The target was SdhE from Alphaproteobacteria, a small assembly factor that helps attach FAD to succinate dehydrogenase. The site was a mostly helical surface with adjoining loops, carrying a mix of aromatic, aliphatic and charged side chains.

Target sequence: MDNQRKRLRYQSWHRGTKELDFLLGKFFDAQEARFSSKDLTLYQQLLEEDDYDLYQWLTINASAFPKHYDCLIKRIQIFHQHKAMS

The starting binder was a 124-residue nanobody: QVQLQESGGGLVQAGGSLRLSCAASGRTSSIFAMGWFRQAPGKEREFVATVFVHIGATVYADFVKGRFTLSRDNAKNMVYLQMNSLKPEDTAVYYCGARTGLFFGPNPNAYNYWGQGTQVTVSS

Computed backbone of the complex, before any changes:
Amino acid sequence: MDNQRKRLRYQSWHRGTKELDFLLGKFFDAQEARFSSKDLTLYQQLLEEDDYDLYQWLTINASAFPKHYDCLIKRIQIFHQHKAMS
Amino acid sequence: QVQLQESGGGLVQAGGSLRLSCAASGRTSSIFAMGWFRQAPGKEREFVATVFVHIGATVYADFVKGRFTLSRDNAKNMVYLQMNSLKPEDTAVYYCGARTGLFFGPNPNAYNYWGQGTQVTVSS
């Protein structure tokens, strides 16, 4: 794993709540090998956002978030939805 | 104000199963997340699993993945924790929690509301 990916992994797992740690960290660990260079840049930008905003964007459908994150945020949400049993 | 009531705890042999339930009442429309934590004697309260009620996503602590399943009854504001392949190490008081605020504060893992807890005891 290169230095950029190592830093992004650390940032993903060290947020302000366990919920965010697991939402971001588990997603990154499972998906980072599939990231293009564009994906990595966008993910890095996402991780620079405030934890309050990230929590809302990742957990609340009605929350407004920047359009350029739309695909990435939905990818993260879907990753965790497929692990749920109803 | 939200009230939470756990049920389903008990004594079970290692390898057995239990299903915990948590009923939410009161101002339940303000709930963003409901989940389970546990606390063994002399240890800190430990995250187990949470469902984010608006999107139906779930997250699990690493130690419970594959053995426990969190589900929600959308119509009744109920969450369930199906606990399979139980081990003596799972012995703890299990607390249901609900997060209604989006402010994380100085205790980032604190939920706004807690139930009184239900004891799970796994004998070897």

Every structure and binding effect here was computed by a predictive model, and none was measured. Numbering is sequential along each chain, with no antibody scheme.

Round 1 paired G101R with P108F in CDR3 and was predicted to be deleterious. Binder Gly101 had made no stable contact, while Pro108 had rested on target Gly16 and Thr17. The variant could not be placed reliably, so the cause remained unclear.

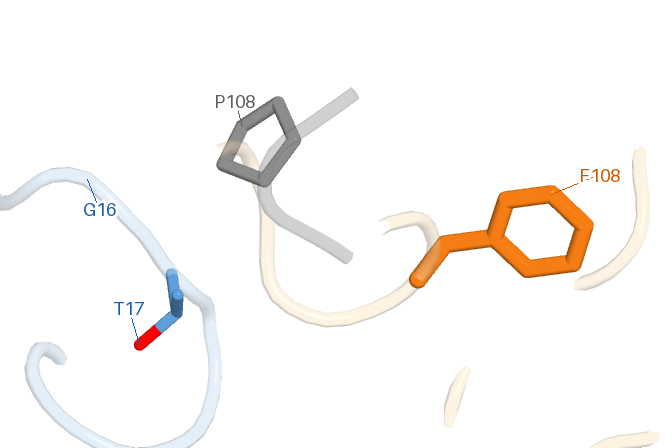
P108F laid onto the earlier pose, with the old side chain gray, the new one orange, and target Gly16 and Thr17 blue. The close-ups each come from a single predicted structure, whose polar contacts are dashed; some don't hold up in repeat predictions, and the text doesn't count them.

In round 2, L102D with P108F was predicted to be neutral. The binder's new Phe108 reached target Thr17, Leu20, Asp51, Tyr52 and Tyr55, taking the first three from its own Phe104. Meanwhile, Asp102 gave up the leucine's packing on target Tyr52, Tyr55, Gln56 and Ile60. Gains and losses may have cancelled, and the starting sequence remained the working design.

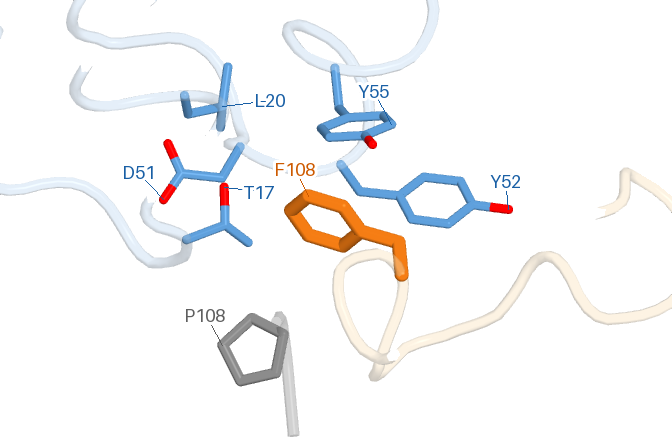
P108F among target Thr17, Leu20, Asp51, Tyr52 and Tyr55, with the old binder laid onto the new pose.

Round 3 combined A33F, F104V, N109Q and Y111N, a set predicted to be deleterious. No dependable pose emerged. Binder Phe104 had covered the patch around target Tyr52 and Tyr55, and Tyr111 had hydrogen-bonded to target Glu19. Shrinking both rings plausibly cost those interactions, though no mutation was tested alone.

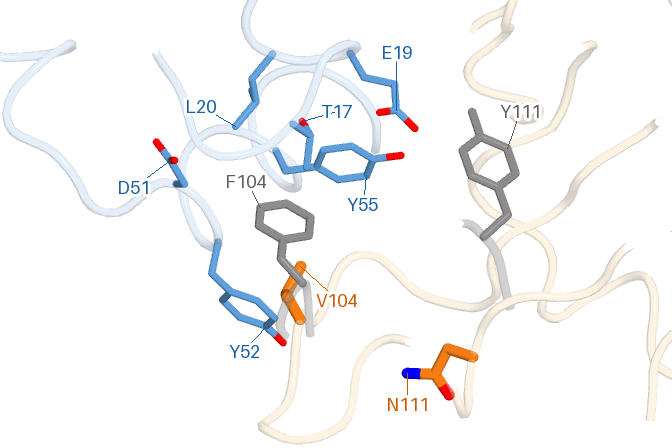
F104V and Y111N laid onto the earlier pose, near target Glu19, Tyr52 and Tyr55.

H54F, I55V, R99G and N109R, in round 4, were predicted to be deleterious and left the pose uncertain. Binder Arg99 had formed a salt bridge with target Glu19 and a hydrogen bond to target Tyr55, and glycine has no side chain to do either. That made it a suspect, but the CDR2 mutations also altered residues lying against target Thr59, Ile60 and Asn61.

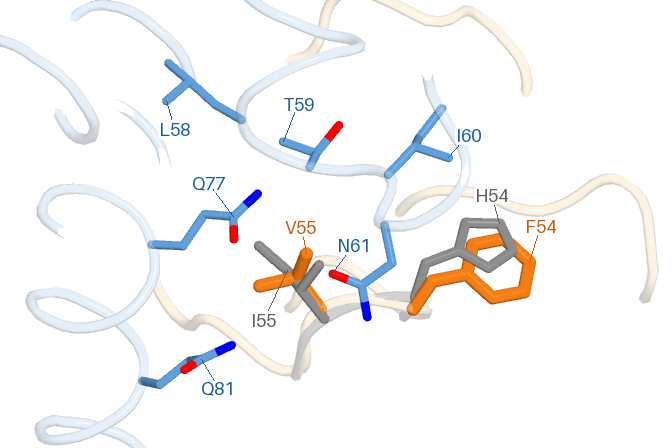
I55V and H54F laid onto the earlier pose, beside target Thr59, Ile60, Asn61 and Gln77.

Round 5 tried F104Y and N109S, which were predicted to be deleterious. Binder Asn109 had hydrogen-bonded to the backbone of target Lys18. Serine may have been too short for this, or the added hydroxyl at 104 unwelcome near target Leu20, but there was no trustworthy pose to check.

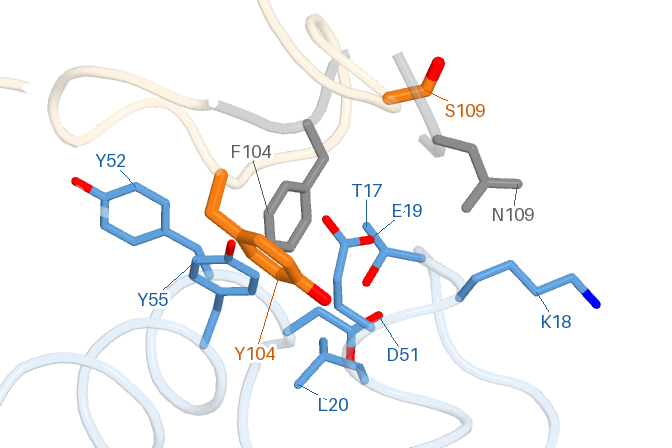
F104Y and N109S laid onto the earlier pose, near target Lys18, Leu20, Asp51 and Tyr52.

Round 6 brought together L102D, P108F, N109I and N112D and was predicted to be beneficial. Binder Phe108 settled against target Thr17, Asp51, Tyr52 and Tyr55, while Phe104 shifted onto the surface that Leu102 had vacated. Framework Phe47 also gained packing on target Lys18 and Glu19. Only N109I and N112D separated this from round 2, so one or both mattered. Their own contacts did not explain why: Ile109 lost the asparagine's hydrogen bond and merely grazed the target, and Asp112 had no lasting partner. All four mutations entered the working design.

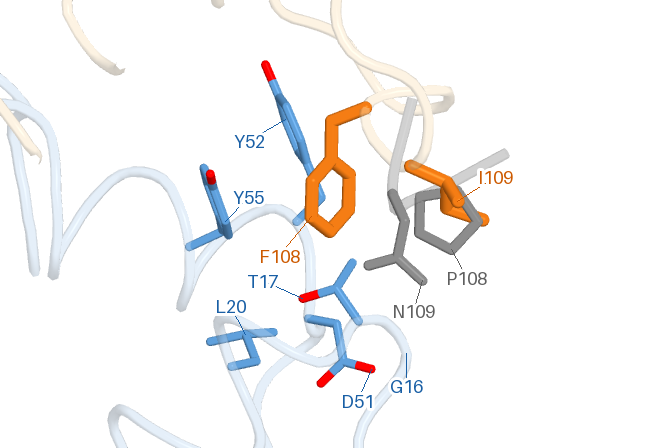
P108F and N109I near target Gly16, Thr17, Tyr52 and Tyr55, with the old binder laid onto the new pose.

For round 7, F52L and A57H were predicted to be strongly deleterious. Binder Phe52 had sat among target Glu19, Leu23, Tyr55 and Thr59, with Ala57 against target His80. Leucine may have underfilled the first space or histidine crowded the second, though the variant's placement was unreliable.

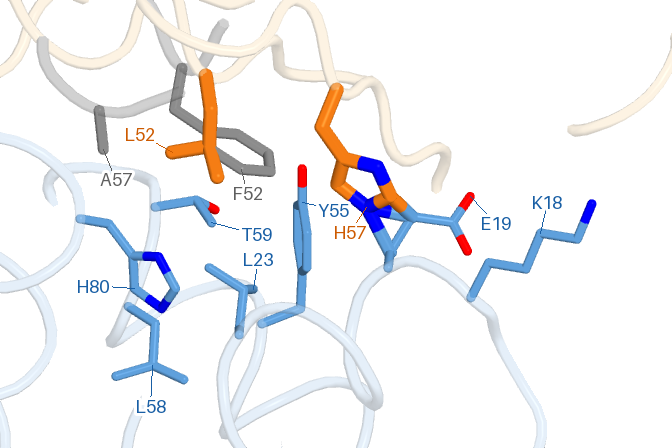
F52L and A57H with target Glu19, Leu23, Tyr55, Thr59 and His80.

Round 8, F104Y plus F108Y, was predicted to be deleterious. Binder Tyr104 lost steady contact, and Tyr108 slid from target Thr17 and Asp51 toward Gln56. Burying a hydroxyl without a hydrogen-bond partner is costly, which may explain why plain phenyl rings suited this patch better.

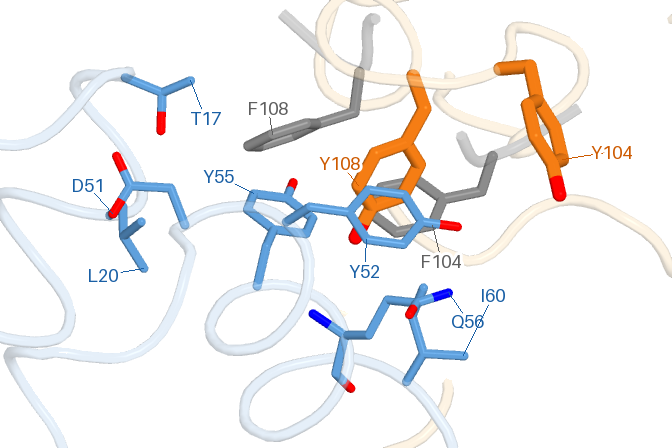
F108Y and F104Y with target Thr17, Asp51, Tyr52, Tyr55 and Gln56.

T58S and G101R followed in round 9 and were predicted to be beneficial. Where binder Thr58 had only brushed target His80, Ser58 formed a backbone-to-backbone hydrogen bond with it, perhaps because the unbranched residue let the strand adjust. Arg101 added packing on target Ile60 that glycine had not offered, and binder Val59 reached target Glu19. Both mutations were kept, although G101R had been in a losing pair in round 1, on a different background.

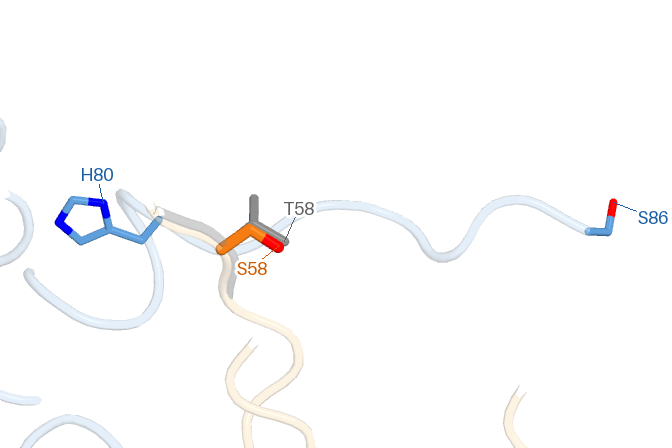
T58S beside target His80 and Ser86.

Round 10 introduced G56R and A57L, predicted to be strongly deleterious. Binder Leu57 reached target Leu23 and Gln77, while Arg56, like the glycine, hardly engaged. However, binder Ile55 lost its backbone hydrogen bond to target Gln81, and binder Phe52 and Val59 came off target Glu19. The extra bulk probably displaced CDR2.

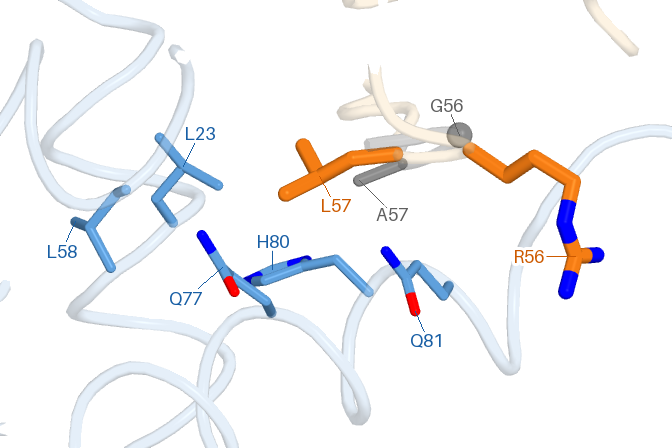
A57L and G56R with target Leu23, Gln77, His80 and Gln81.

In round 11, S58D with G105Q was predicted to be highly deleterious. Binder Asp58 lost the backbone bond to target His80, while position 105 only skimmed target Tyr52 before and after. These modest contact changes did not fully explain so large an effect.

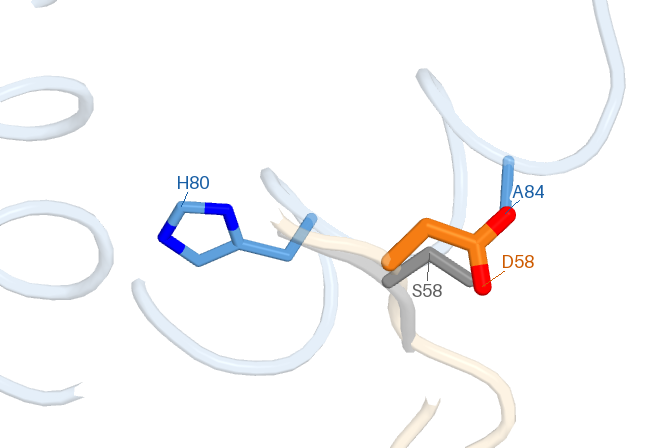
S58D near target His80 and Ala84.

The round 12 mutations, F108Y and Y111A, were predicted to be deleterious. This time binder Tyr108 kept the phenylalanine's partners, but Ala111 could not replace the tyrosine's hydrogen bond and packing with target Glu19. That pointed toward Y111A without isolating it.

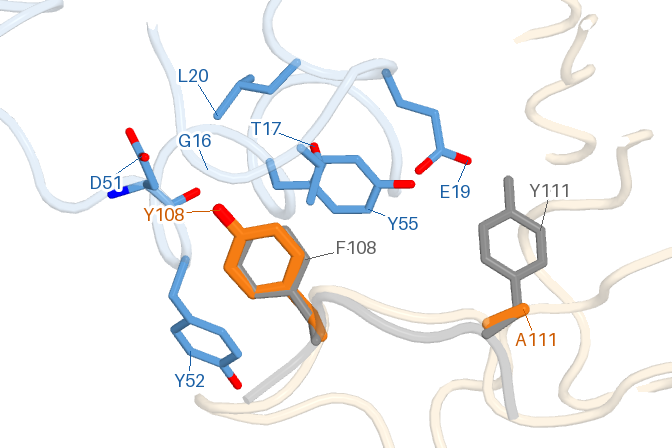
F108Y and Y111A with target Thr17, Glu19, Asp51, Tyr52 and Tyr55.

Round 13 made H54L and F103D, a pair predicted to be beneficial. Binder His54 had by then only lightly touched target Thr59 and Asn61, whereas Leu54 nestled against target Ile60, a natural match of aliphatic side chains. Position 103 had no steady contact in either form, so any contribution from it was probably indirect. Both joined the working design.

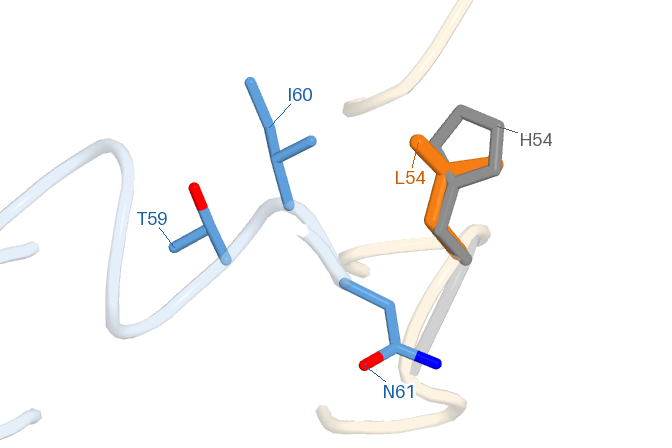
H54L beside target Thr59, Ile60 and Asn61.

F32P and I109T, in round 14, were predicted to be strongly deleterious. Binder Pro32 retained target Ile60 but lost the phenylalanine's contact with Tyr55. Thr109 made no stable contact, and binder Pro106 left target Tyr52. Besides removing a ring, proline may have distorted CDR1.

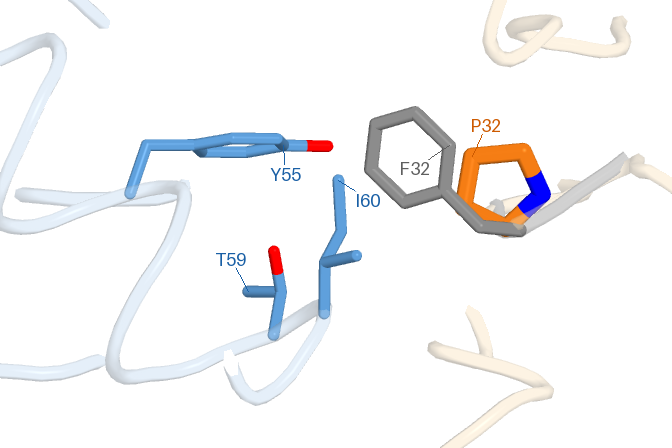
F32P with target Tyr55, Thr59 and Ile60.

Round 15 combined F52L, S58T, F108Y and Y111A and was predicted to be severely deleterious. No reliable pose was found. The set removed two binder rings that had touched target Glu19, Phe52 and Tyr111, echoing rounds 7 and 12. Ser58 was already only grazing target His80, so its earlier hydrogen bond had not persisted.

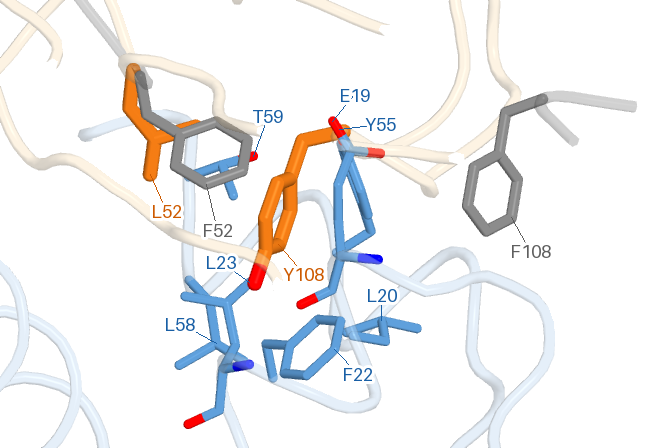
F108Y and F52L laid onto the earlier pose, near target Glu19, Leu20, Leu23 and Tyr55.

In round 16, A57R and P106E were predicted to be strongly deleterious. Binder Ala57 had fitted against target His80 and Gln81, and Pro106 against target Tyr52. Long, charged side chains may have suited neither spot, but the pose was too uncertain to tell.

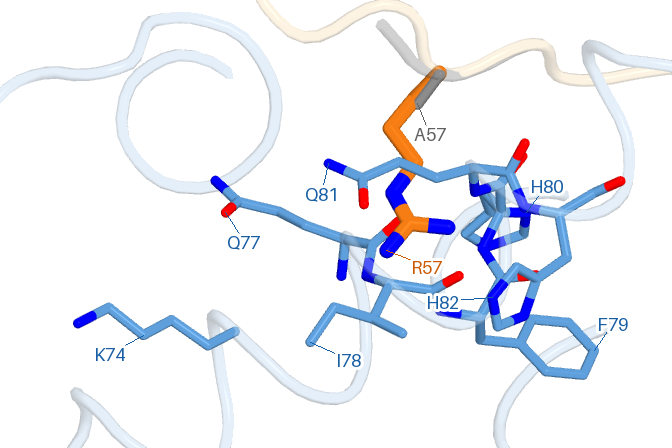
A57R laid onto the earlier pose, by target Gln77, His80 and Gln81.

The best design was the one from round 13, predicted to be far better than the start. It carried H54L, T58S, G101R, L102D, F103D, P108F, N109I and N112D.

Final sequence: QVQLQESGGGLVQAGGSLRLSCAASGRTSSIFAMGWFRQAPGKEREFVATVFVLIGASVYADFVKGRFTLSRDNAKNMVYLQMNSLKPEDTAVYYCGARTRDDFGPNFIAYDYWGQGTQVTVSS

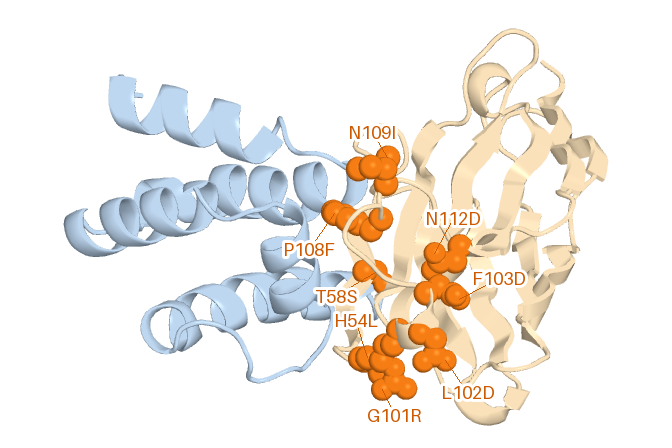
The final complex, with the target pale blue, the binder pale orange, and side chains that differ from the start as orange spheres.

Overall, the predictions favored a binder that covered target Tyr52 and Tyr55 with phenylalanines at 104 and 108, supported by its Phe32 and Pro106. They favored surrounding target Glu19 with a salt bridge from Arg99 and hydrogen bonds from Thr50 and Tyr111. In the binder's CDR2, the preferred pattern was aromatic Phe52, aliphatic Leu54, Ile55 and Val59, and small residues at 56 to 58 beside target His80 and Gln81. Framework Phe47 and Asp62 completed the interface, the first against target Phe22 and the second paired with target Lys26. Since mutations always came in groups, the things to avoid remained inferences: bulk or charge at binder positions 56 to 58, tyrosine at 104 or 108, loss of the rings at 32, 52 or 111, and removal of target Glu19's polar partners.